# Tracing an antibody interface on a Corynebacterium N-acetyltransferase

The target is an N-acetyltransferase from Corynebacterium.

Target sequence, possibly one domain of the protein: MTLVDKKNNDVSVSRNEAESRYEITYADAAKPAGFAEYLINDNDRIFYHTEIDDQFGGRGLASILVGEALKDTFPSGQVVVGLCPFVKGHVEKKGYDGAYRDGTKDDMAFIREMKR

Starting antibody Fv, numbered sequentially along each chain: VH: QVQLPESGPRLVKPSETLSLTCSVSGESSSDSSNFVTWIRQHPGKGLEWIGNIYDDGYTEYSPSLKTRLTISIDTSKNQFYLRLNSATAADTAVYYCARKELLKNKNGIYMFAMGVWGQGTTVTVSS VL: DIVMTQSPLSLPVTPGEPASISCRSSQSLVNNNGITFLDWYLQKPGQSPQLLIYLLSNRASGVPDRFSGSGSGTYFTLKISRVEAEDVGVYYCMQTLQFPRTFGQGTKVEIK

This is the structural model for those sequences.
Amino acid sequence: MTLVDKKNNDVSVSRNEAESRYEITYADAAKPAGFAEYLINDNDRIFYHTEIDDQFGGRGLASILVGEALKDTFPSGQVVVGLCPFVKGHVEKKGYDGAYRDGTKDDMAFIREMKR
Amino acid sequence: QVQLPESGPRLVKPSETLSLTCSVSGESSSDSSNFVTWIRQHPGKGLEWIGNIYDDGYTEYSPSLKTRLTISIDTSKNQFYLRLNSATAADTAVYYCARKELLKNKNGIYMFAMGVWGQGTTVTVSS
Amino acid sequence: DIVMTQSPLSLPVTPGEPASISCRSSQSLVNNNGITFLDWYLQKPGQSPQLLIYLLSNRASGVPDRFSGSGSGTYFTLKISRVEAEDVGVYYCMQTLQFPRTFGQGTKVEIK
């Protein structure tokens, strides 16, 4: 299925497992327009950083990116943990079909340890 | 307070398209909380989940209906649409729309559940 | 699809007495976090369904504490500790683990 930004330009979302992130990319672009980073702790998928390149602001890319990331996560049966404000806001405003929880101090410590 | 009246033709002939509208009102229509589900209830039987639509237009469909089903949204009117092509007598039912509400349990787990329902509309598919 | 099977399908009750409704799933509704994805709905006569219980045991807002949900794995129970006349209607369990979402057939609770 073709995904489009608010200006009707084609985009795709993919999971980059090597970098532990979801990426949103315009058709024919050499690099992603943005990404959503995660780490897995047990059965929790902890989203800790979401970024859209400033030049592509206002096109709805963050919503598309996070929406596709959550759709990909749902079949895994993992709980989504929203350390990242974009993911937390998306769940609260746009919905998610699985279980969600807010990030905690322990989740932040886990992220710091794994990124060491 | 959110209301979700369903509307559309009550009688549909076999092979025609069943078309329904769910109108969400009472709360700001520009708010981003419209996560709507269509449910139907066959005569003398239980409830059947039809599909979801998010306010960005993303849909999940019941596999048994997917080839005939279109759920869509007009965000400017805060209206949600159900189209079911090639209707048969098996599609006779009361059709509900419901808005999913975000609920948090005592352990901090959030889950959407169908907290607000429309009154339902009866559709009969008959010659 | 996850098949949900309710028992009994009809439950005549006397006000003031307890009532119990069972629901079974064709596969476990528990994820690796130990969360059980099972909701209960009540449809009173002439009304739309209303949410009673979500995630196995959590009462929705405004639901009296005489309603409780419990269970494990593939077997779930809704209990009403003291049935009241306003509790009549059809009760449905629904799994929320996967798509499609699926309901049990319903249990009709009515006064003897």
């Amino acid at each position: 299925m073709t995904l489009v930004d608010k200006k009707n330009n084609d985009v795709s979302v993919s999971r980059n497992e090597a970098e532990s992130r979801y990426e949103i990319t315009y058709a024919d672009a050499a690099k992603p327009a943005g990404f959503a980073e995660y780490l897995i702790n047990d059965n929790d998928r902890i989203f800790y950083h979401t970024e859209i390149d400033d030049q592509f602001g206002g096109r709805g890319l963050a919503s598309i990116l996070v929406g596709e990331a959550l759709k990909d996560t749902f079949p895994s049966g993992q709980v989504v943990v929203g350390l990242c404000p974009f993911v937390k806001g998306h769940v609260e405003k746009k919905g998610y079909d699985g279980a969600y929880r807010d990030g905690t101090k322990d989740d932040m410590a886990f992220i710091r340890e794994m990124k060491r | 307070q959110v209301q979700l009246p369903e509307s559309g033709p009550r009688l549909v002939k076999p092979s025609e398209t069943l078309s329904l509208t769910c109108s969400v009102s009472g709360e700001s229509s520009s708010d981003s909380s419209n996560f709507v589900t269509w449910i139907r209830q066959h005569p003398g039987k239980g409830l059947e989940w039809i599909g979801n639509i998010y306010d960005d237009g993303y849909t999940e469909y019941s596999p048994s209906l997917k080839t005939r089903l279109t759920i869509s949204i007009d965000t400017s009117k805060n209206q949600f649409y159900l189209r079911l092509n090639s209707a048969t007598a098996a599609d006779t039912a009361v059709y509900y729309c419901a808005r999913k509400e975000l609920l948090k349990n005592k352990n901090g787990i959030y889950m959407f559940a169908m907290g607000v329902w429309g009154q339902g509309t009866t559709v009969t598919v008959s010659s | 699809d996850i098949v949900m099977t309710q028992s009994p399908l009809s439950l005549p009750v006397t006000p003031g007495e307890p009532a119990s409704i069972s629901c079974r799933s064709s596969q476990s509704l528990v994820n690796n976090n130990g969360i059980t994805f099972l909701d209960w709905y009540l449809q009173k006569p002439g009304q739309s369904p209303q949410l009673l219980i979500y995630l196995l045991s959590n009462r929705a807002s405004g639901v009296p504490d005489r309603f409780s949900g419990s269970g494990s794995g593939t077997y779930f129970t809704l209990k009403i500790s003291r049935v009241e006349a306003e509790d009549v209607g059809v009760y449905y369990c629904m799994q929320t683990l996967q798509f499609p979402r699926t309901f049990g057939q319903g249990t009709k609770v009515e006064i003897k």

All structures and outcomes here are computed predictions, untested by experiment.

## CDR-L3 and target Asp97

The first variant makes the light-chain change p.Phe99Gly in the starting design, and it ranks far worse. Light-chain Phe99 rests against target Phe74 and Asp97. Glycine leaves no side chain to fill that space, and the antibody can no longer be placed on the target with confidence. Lost packing is a likely cause, though glycine may also loosen the loop. The starting design remains the template, the best design so far and the one on which the next variant is built.

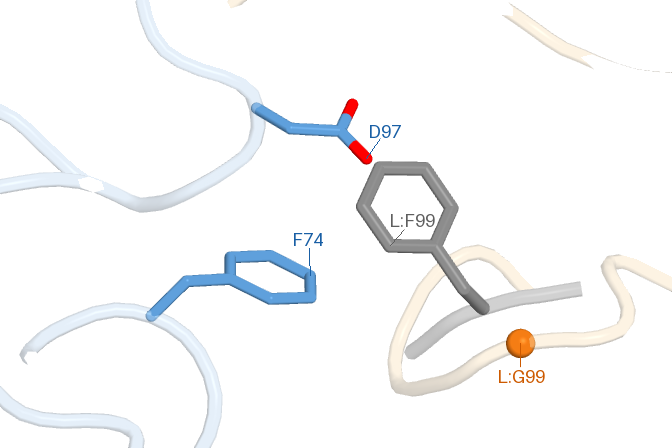
Light-chain p.Phe99Gly beside target Phe74 and Asp97, with the old side chain in gray, the new residue in orange and target residues in blue. Throughout, dashed lines are the polar contacts of just the one model drawn; only those that persist from model to model count as bonds in the text.

Light-chain p.Arg101His also ranks far worse. In the template, this arginine holds target Asp97 through both a salt bridge and a hydrogen bond to its backbone. Histidine is shorter and mostly uncharged at neutral pH, so it probably supplies neither the reach nor the charge. No reliable pose emerges, and the arginine stays.

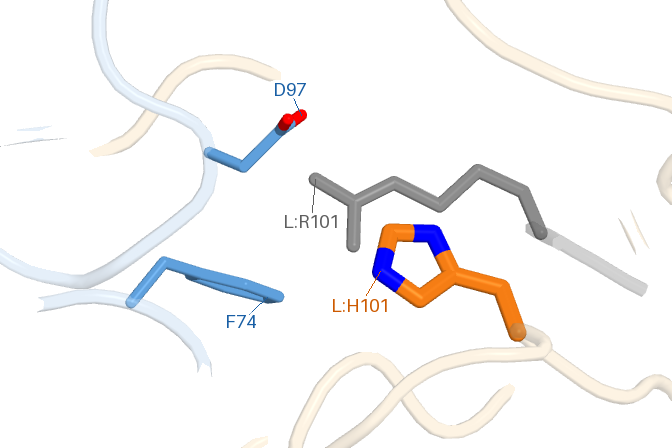
Light-chain p.Arg101His with target Phe74 and Asp97.

## CDR-L1 around target Asn43 and Gly77

With light-chain p.Asn33Ala, the design ranks far worse than the template. The asparagine hydrogen-bonds to target Asn43 and Asp44 while lying against Asn43 and Val79. Alanine's methyl group cannot form those bonds and covers less surface, which may be why the predicted pose becomes uncertain. The change is dropped.

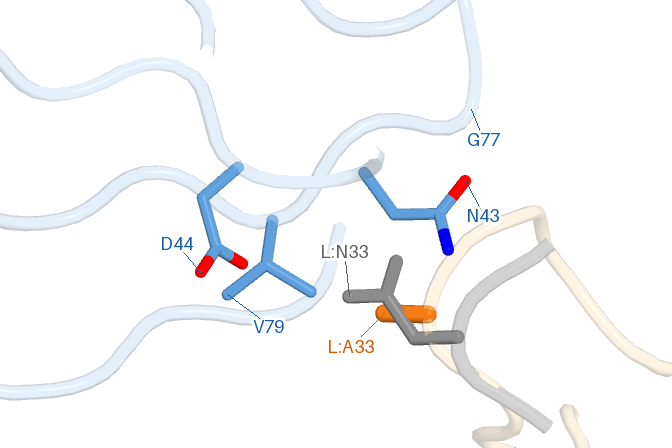
Light-chain p.Asn33Ala among target Asn43, Asp44, Gly77 and Val79.

One position earlier, light-chain p.Asn32Arg ranks better. The asparagine simply touches target Asn43. Arginine keeps that contact and adds a salt bridge to target Asp42, so a long, positive side chain appears to suit this acidic loop. Elsewhere, heavy-chain Tyr110 stops packing against target Asp102, although their hydrogen bond persists. This variant becomes the template.

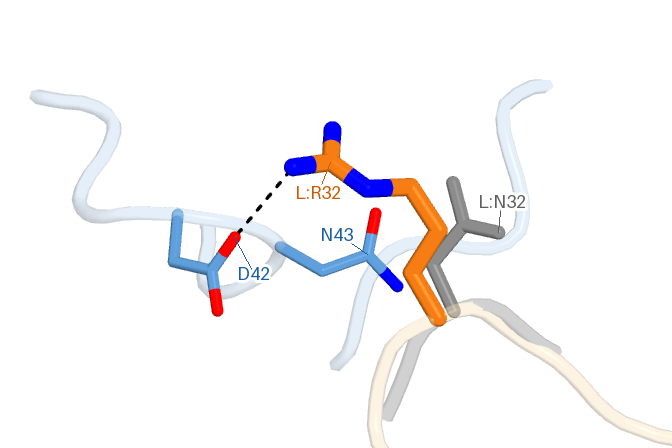
Light-chain p.Asn32Arg next to target Asp42 and Asn43.

Light-chain p.Asn31Tyr ranks far worse than the new template. The original asparagine forms a hydrogen bond with the backbone of target Gly77. A small amide can approach a backbone closely, where a tyrosine ring may not fit, but the variant gives no trustworthy pose in which to check this. The asparagine is kept.

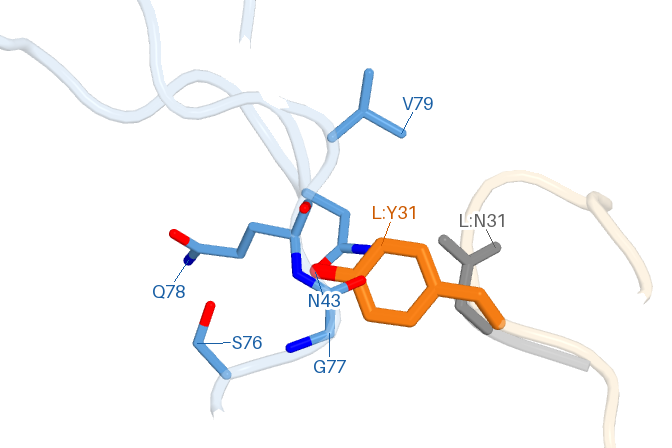
Light-chain p.Asn31Tyr, laid onto the earlier design's pose, near target Asn43, Ser76, Gly77, Gln78 and Val79.

## Aromatic residues along target Asp97 to Asp102

The next variant combines heavy-chain p.Tyr110Phe with light-chain p.Arg32Phe and p.Ile35Thr, and it ranks far worse. In the template, heavy-chain Tyr110 lies against target Tyr100, pairs with it backbone to backbone, and hydrogen-bonds to target Asp102. Light-chain Arg32 supplies the salt bridge to target Asp42, while light-chain Ile35 only grazes target Val79 and Ala99. The variant gives up a hydroxyl, a charge and some hydrophobic surface at once, and its placement is uncertain. No single change can be blamed from this result, and none is carried forward.

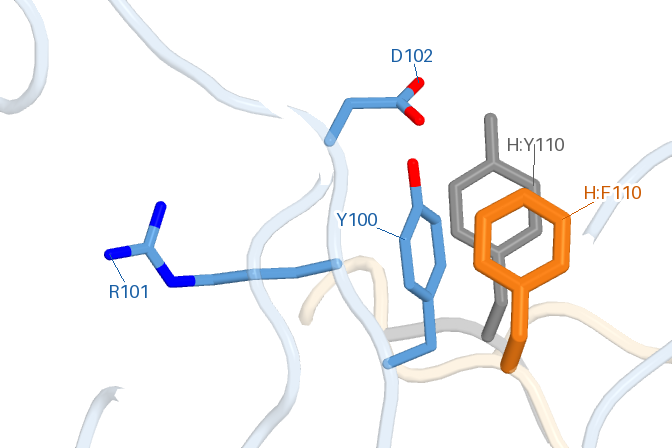
Heavy-chain p.Tyr110Phe with target Tyr100, Arg101 and Asp102.

Made alone, heavy-chain p.Tyr110Phe ranks far worse too. The ring still meets target Tyr100, but the pose shifts, and the hydrogen bonds to target Asp102 and the Tyr100 backbone both disappear. Since phenylalanine lacks only the hydroxyl, that group seems to help position the loop. This change could be enough to account for the preceding result, though that does not clear its two companions. The template keeps its tyrosine.

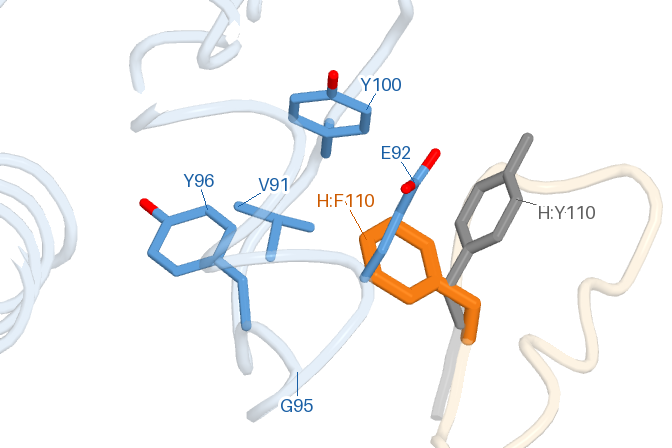
Heavy-chain p.Tyr110Phe, with the old binder laid onto the new pose, near target Val91, Glu92, Gly95, Tyr96 and Tyr100.

Light-chain p.Phe37Tyr gives a variant that ranks far worse. Phenylalanine sits against target Ala99, whereas tyrosine, in a shifted pose, contacts target Phe74 and Asp97 and hydrogen-bonds to the Asp97 backbone. The effects spread to the heavy chain. Its Asp56 trades a salt bridge with target Lys71 for one with Lys94, and its Tyr58 and Tyr110 gain hydrogen bonds to target Lys71 and Lys88, respectively. Meanwhile, heavy-chain Phe35 leaves target Gly95, and heavy-chain Tyr54 loses its hydrogen bond to target Asp97. The new bonds apparently do not repay the disturbed fit, and the change is discarded.

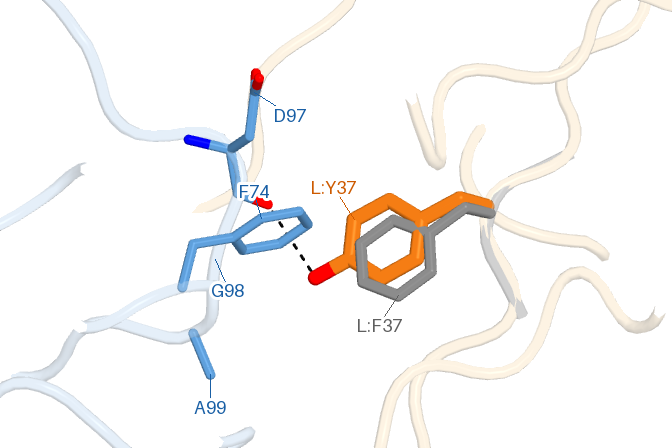
Light-chain p.Phe37Tyr, with the old binder laid onto the new pose, beside target Phe74, Asp97, Gly98 and Ala99.

Light-chain p.Phe99Ile ranks far worse and is not kept. Isoleucine is hydrophobic, yet like glycine at this position it yields no dependable pose. Together, the two variants suggest that the surface formed by target Phe74 and Asp97 needs the size and flat shape of the ring.

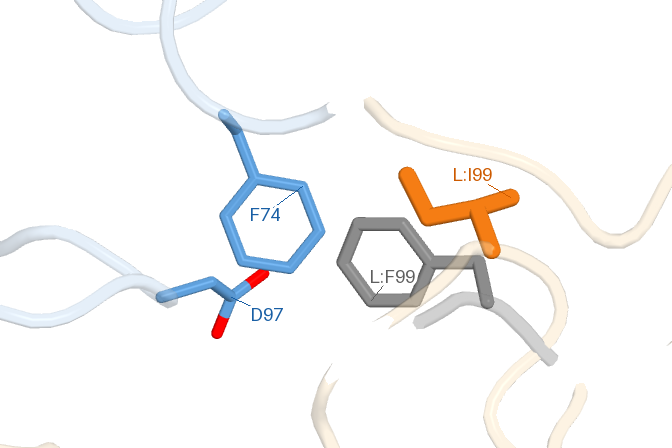
Light-chain p.Phe99Ile with target Phe74 and Asp97.

## Heavy-chain loops around target His90 to Asp97

On the heavy chain, p.Ser33Tyr ranks far worse. Serine makes only glancing contact with target Glu92 through Gly95, while tyrosine settles against Lys93, Lys94 and Gly95. The contacts do not explain the decline, and the template keeps serine.

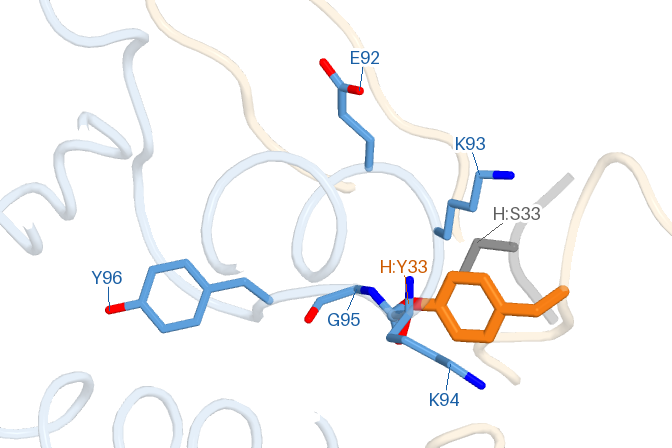
Heavy-chain p.Ser33Tyr along target Glu92 through Tyr96.

The variant carrying heavy-chain p.Asp55Gly ranks better. Aspartate forms a salt bridge with target Lys94, and glycine replaces it with a hydrogen bond between the two backbones. Glycine can adopt conformations that other residues rarely do, which may let CDR-H2 fit the end of this target helix more closely. Nearby, heavy-chain Tyr58 gains contact with target Leu3 and Glu68, including a hydrogen bond to the latter, while heavy-chain Asp56 loses its salt bridge to target Lys71. The template now carries heavy-chain Gly55 as well as light-chain Arg32.

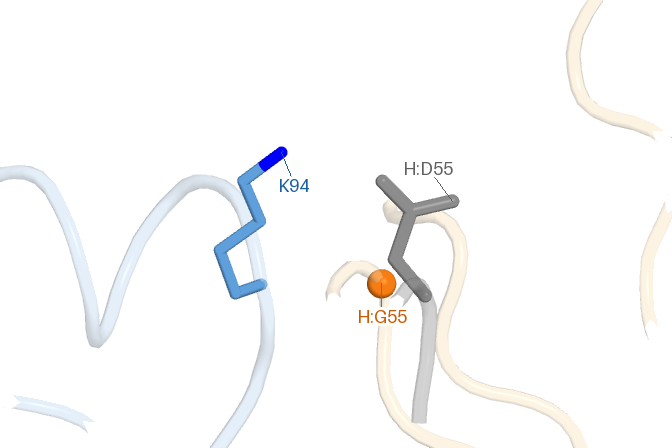
Heavy-chain p.Asp55Gly beside target Lys94.

Together, heavy-chain p.Asp56Asn and p.Phe112Trp and light-chain p.Phe37Gly rank far worse. Heavy-chain Asn56 rests on target His90, which the aspartate only brushes. Heavy-chain Phe112 lies against target Val91, Gly95 and Tyr96; tryptophan keeps the latter two contacts, adds Glu92 and hydrogen-bonds to the Val91 backbone. Light-chain Gly37 loses the contact with target Ala99.

Elsewhere, light-chain Asn31 loses its bond to target Gly77, and light-chain Arg32 exchanges its salt bridge for a backbone hydrogen bond with target Asn43. Removing the light-chain ring may unsettle CDR-L1, but the three changes are not separated, so this is only a possibility. All three are dropped.

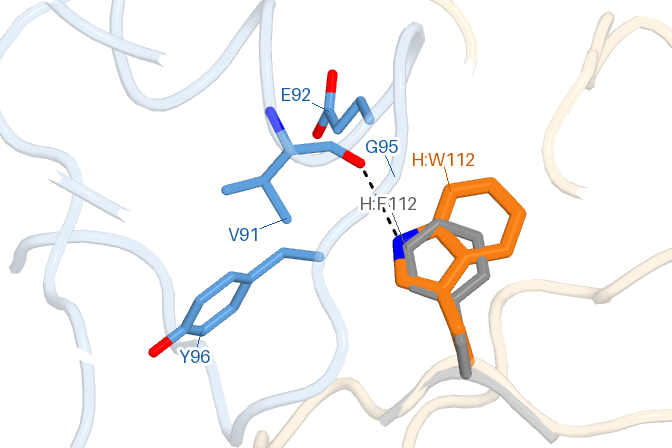
Heavy-chain p.Phe112Trp among target Val91, Glu92, Gly95 and Tyr96.

With heavy-chain p.Phe35Pro, the design ranks far worse. The template's phenylalanine spans target Gly95, Tyr96 and Asp97. Proline removes that broad surface and restricts the backbone, and either effect could explain why no convincing pose is found. The template is unchanged.

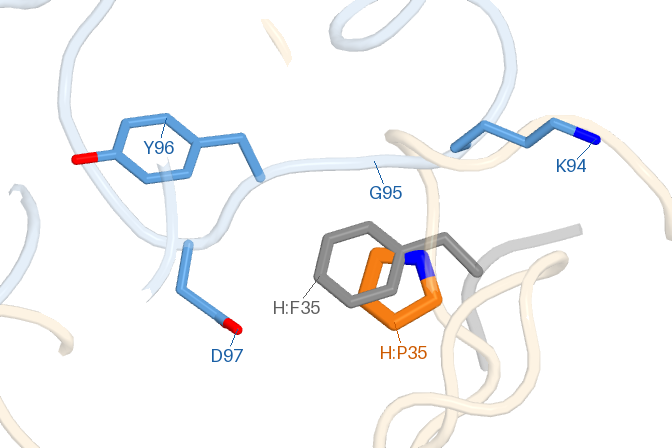
Heavy-chain p.Phe35Pro, laid onto the earlier design's pose, near target Lys94 through Asp97.

A variant joining heavy-chain p.Tyr54Asn and p.Phe112Tyr with light-chain p.Ala60Phe ranks better. Heavy-chain Tyr112 keeps the packing against target Gly95, gives up that against Val91 and Tyr96, and hydrogen-bonds to the backbones of Val91 and Glu92. Backbone carbonyls near the end of a helix are often available to a hydroxyl like this one.

Heavy-chain Tyr54 covers target Gly95 through Asp97 and hydrogen-bonds to Asp97, whereas asparagine only skims that stretch. Heavy-chain Asn52 also loses its bond to target Asp97, and heavy-chain Phe35 and Tyr58 lose contact with target Tyr96 and Leu3, respectively. Light-chain position 60 has no consistent target contact before or after. The new backbone bonds are a plausible source of the gain, but no change is tested alone. All three enter the template.

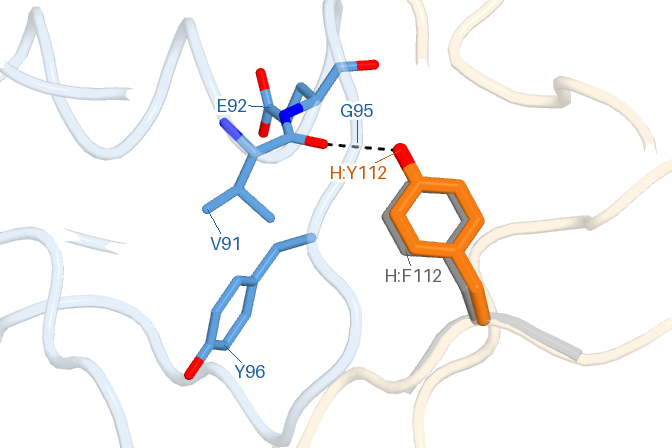
Heavy-chain p.Phe112Tyr among target Val91, Glu92, Gly95 and Tyr96.

## CDR-L3 beside target Phe74

Light-chain p.Gln98Ser ranks about the same as the template. Glutamine and serine each make only faint contact with target Phe74, suggesting that little depends on either side chain. The template retains glutamine.

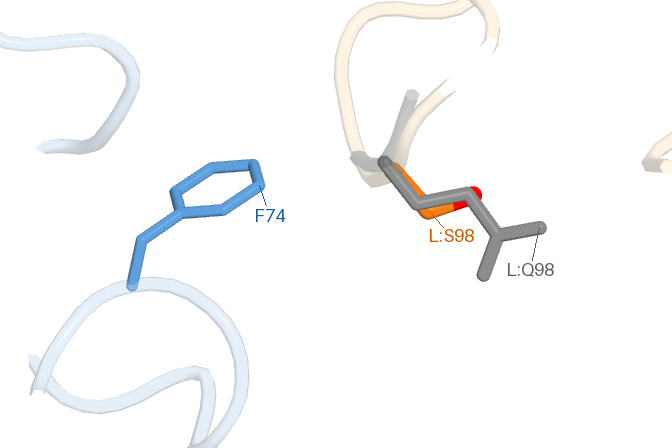
Light-chain p.Gln98Ser near target Phe74.

## The interface as a whole

The best design carries light-chain p.Asn32Arg and p.Ala60Phe with heavy-chain p.Tyr54Asn, p.Asp55Gly and p.Phe112Tyr. It ranks far better than the starting design, and its interface is predicted with confidence.

Final sequence: VH: QVQLPESGPRLVKPSETLSLTCSVSGESSSDSSNFVTWIRQHPGKGLEWIGNINGDGYTEYSPSLKTRLTISIDTSKNQFYLRLNSATAADTAVYYCARKELLKNKNGIYMYAMGVWGQGTTVTVSS VL: DIVMTQSPLSLPVTPGEPASISCRSSQSLVNRNGITFLDWYLQKPGQSPQLLIYLLSNRFSGVPDRFSGSGSGTYFTLKISRVEAEDVGVYYCMQTLQFPRTFGQGTKVEIK

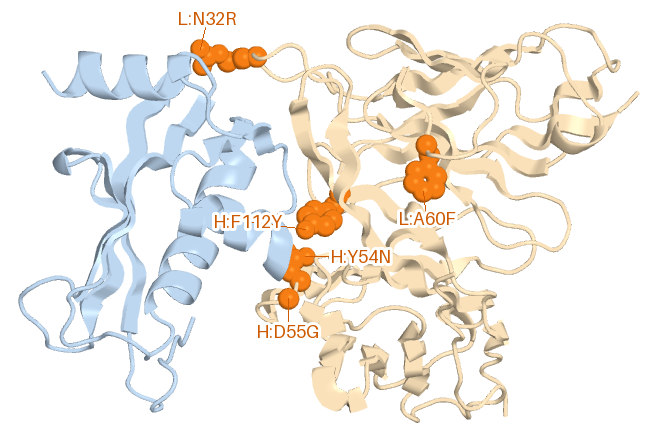
The whole final complex, with the target in pale blue, the binder in pale orange and side chains that differ from the start as orange spheres.

The predictions favor a binder that meets the target's acidic residues with long, positive side chains. Light-chain Arg32 pairs with target Asp42, and heavy-chain Lys100 with target Asp97. Light-chain Arg101 bonds to the Asp97 backbone, though its initial salt bridge is absent from the final model. Small amides suit light-chain positions 31 and 33, facing target Gly77, Asn43 and Asp44, while phenylalanine suits light-chain positions 37 and 99, against target Ala99 and Phe74.

On the heavy chain, the favored residues engage the target's backbone: Gly55 at target Lys94, the small Ser33 at target Glu92 and, with less direct evidence, Tyr112 at target Val91 and Glu92. Heavy-chain position 110, paired with target Tyr100, prefers tyrosine to phenylalanine, even though the final model lacks its hydrogen bond to target Asp102.

The predictions argue against removing the rings at light-chain 99 or heavy-chain 35, placing bulky rings at light-chain 31 or heavy-chain 33, and accepting an extra hydrogen bond at the price of a shifted pose.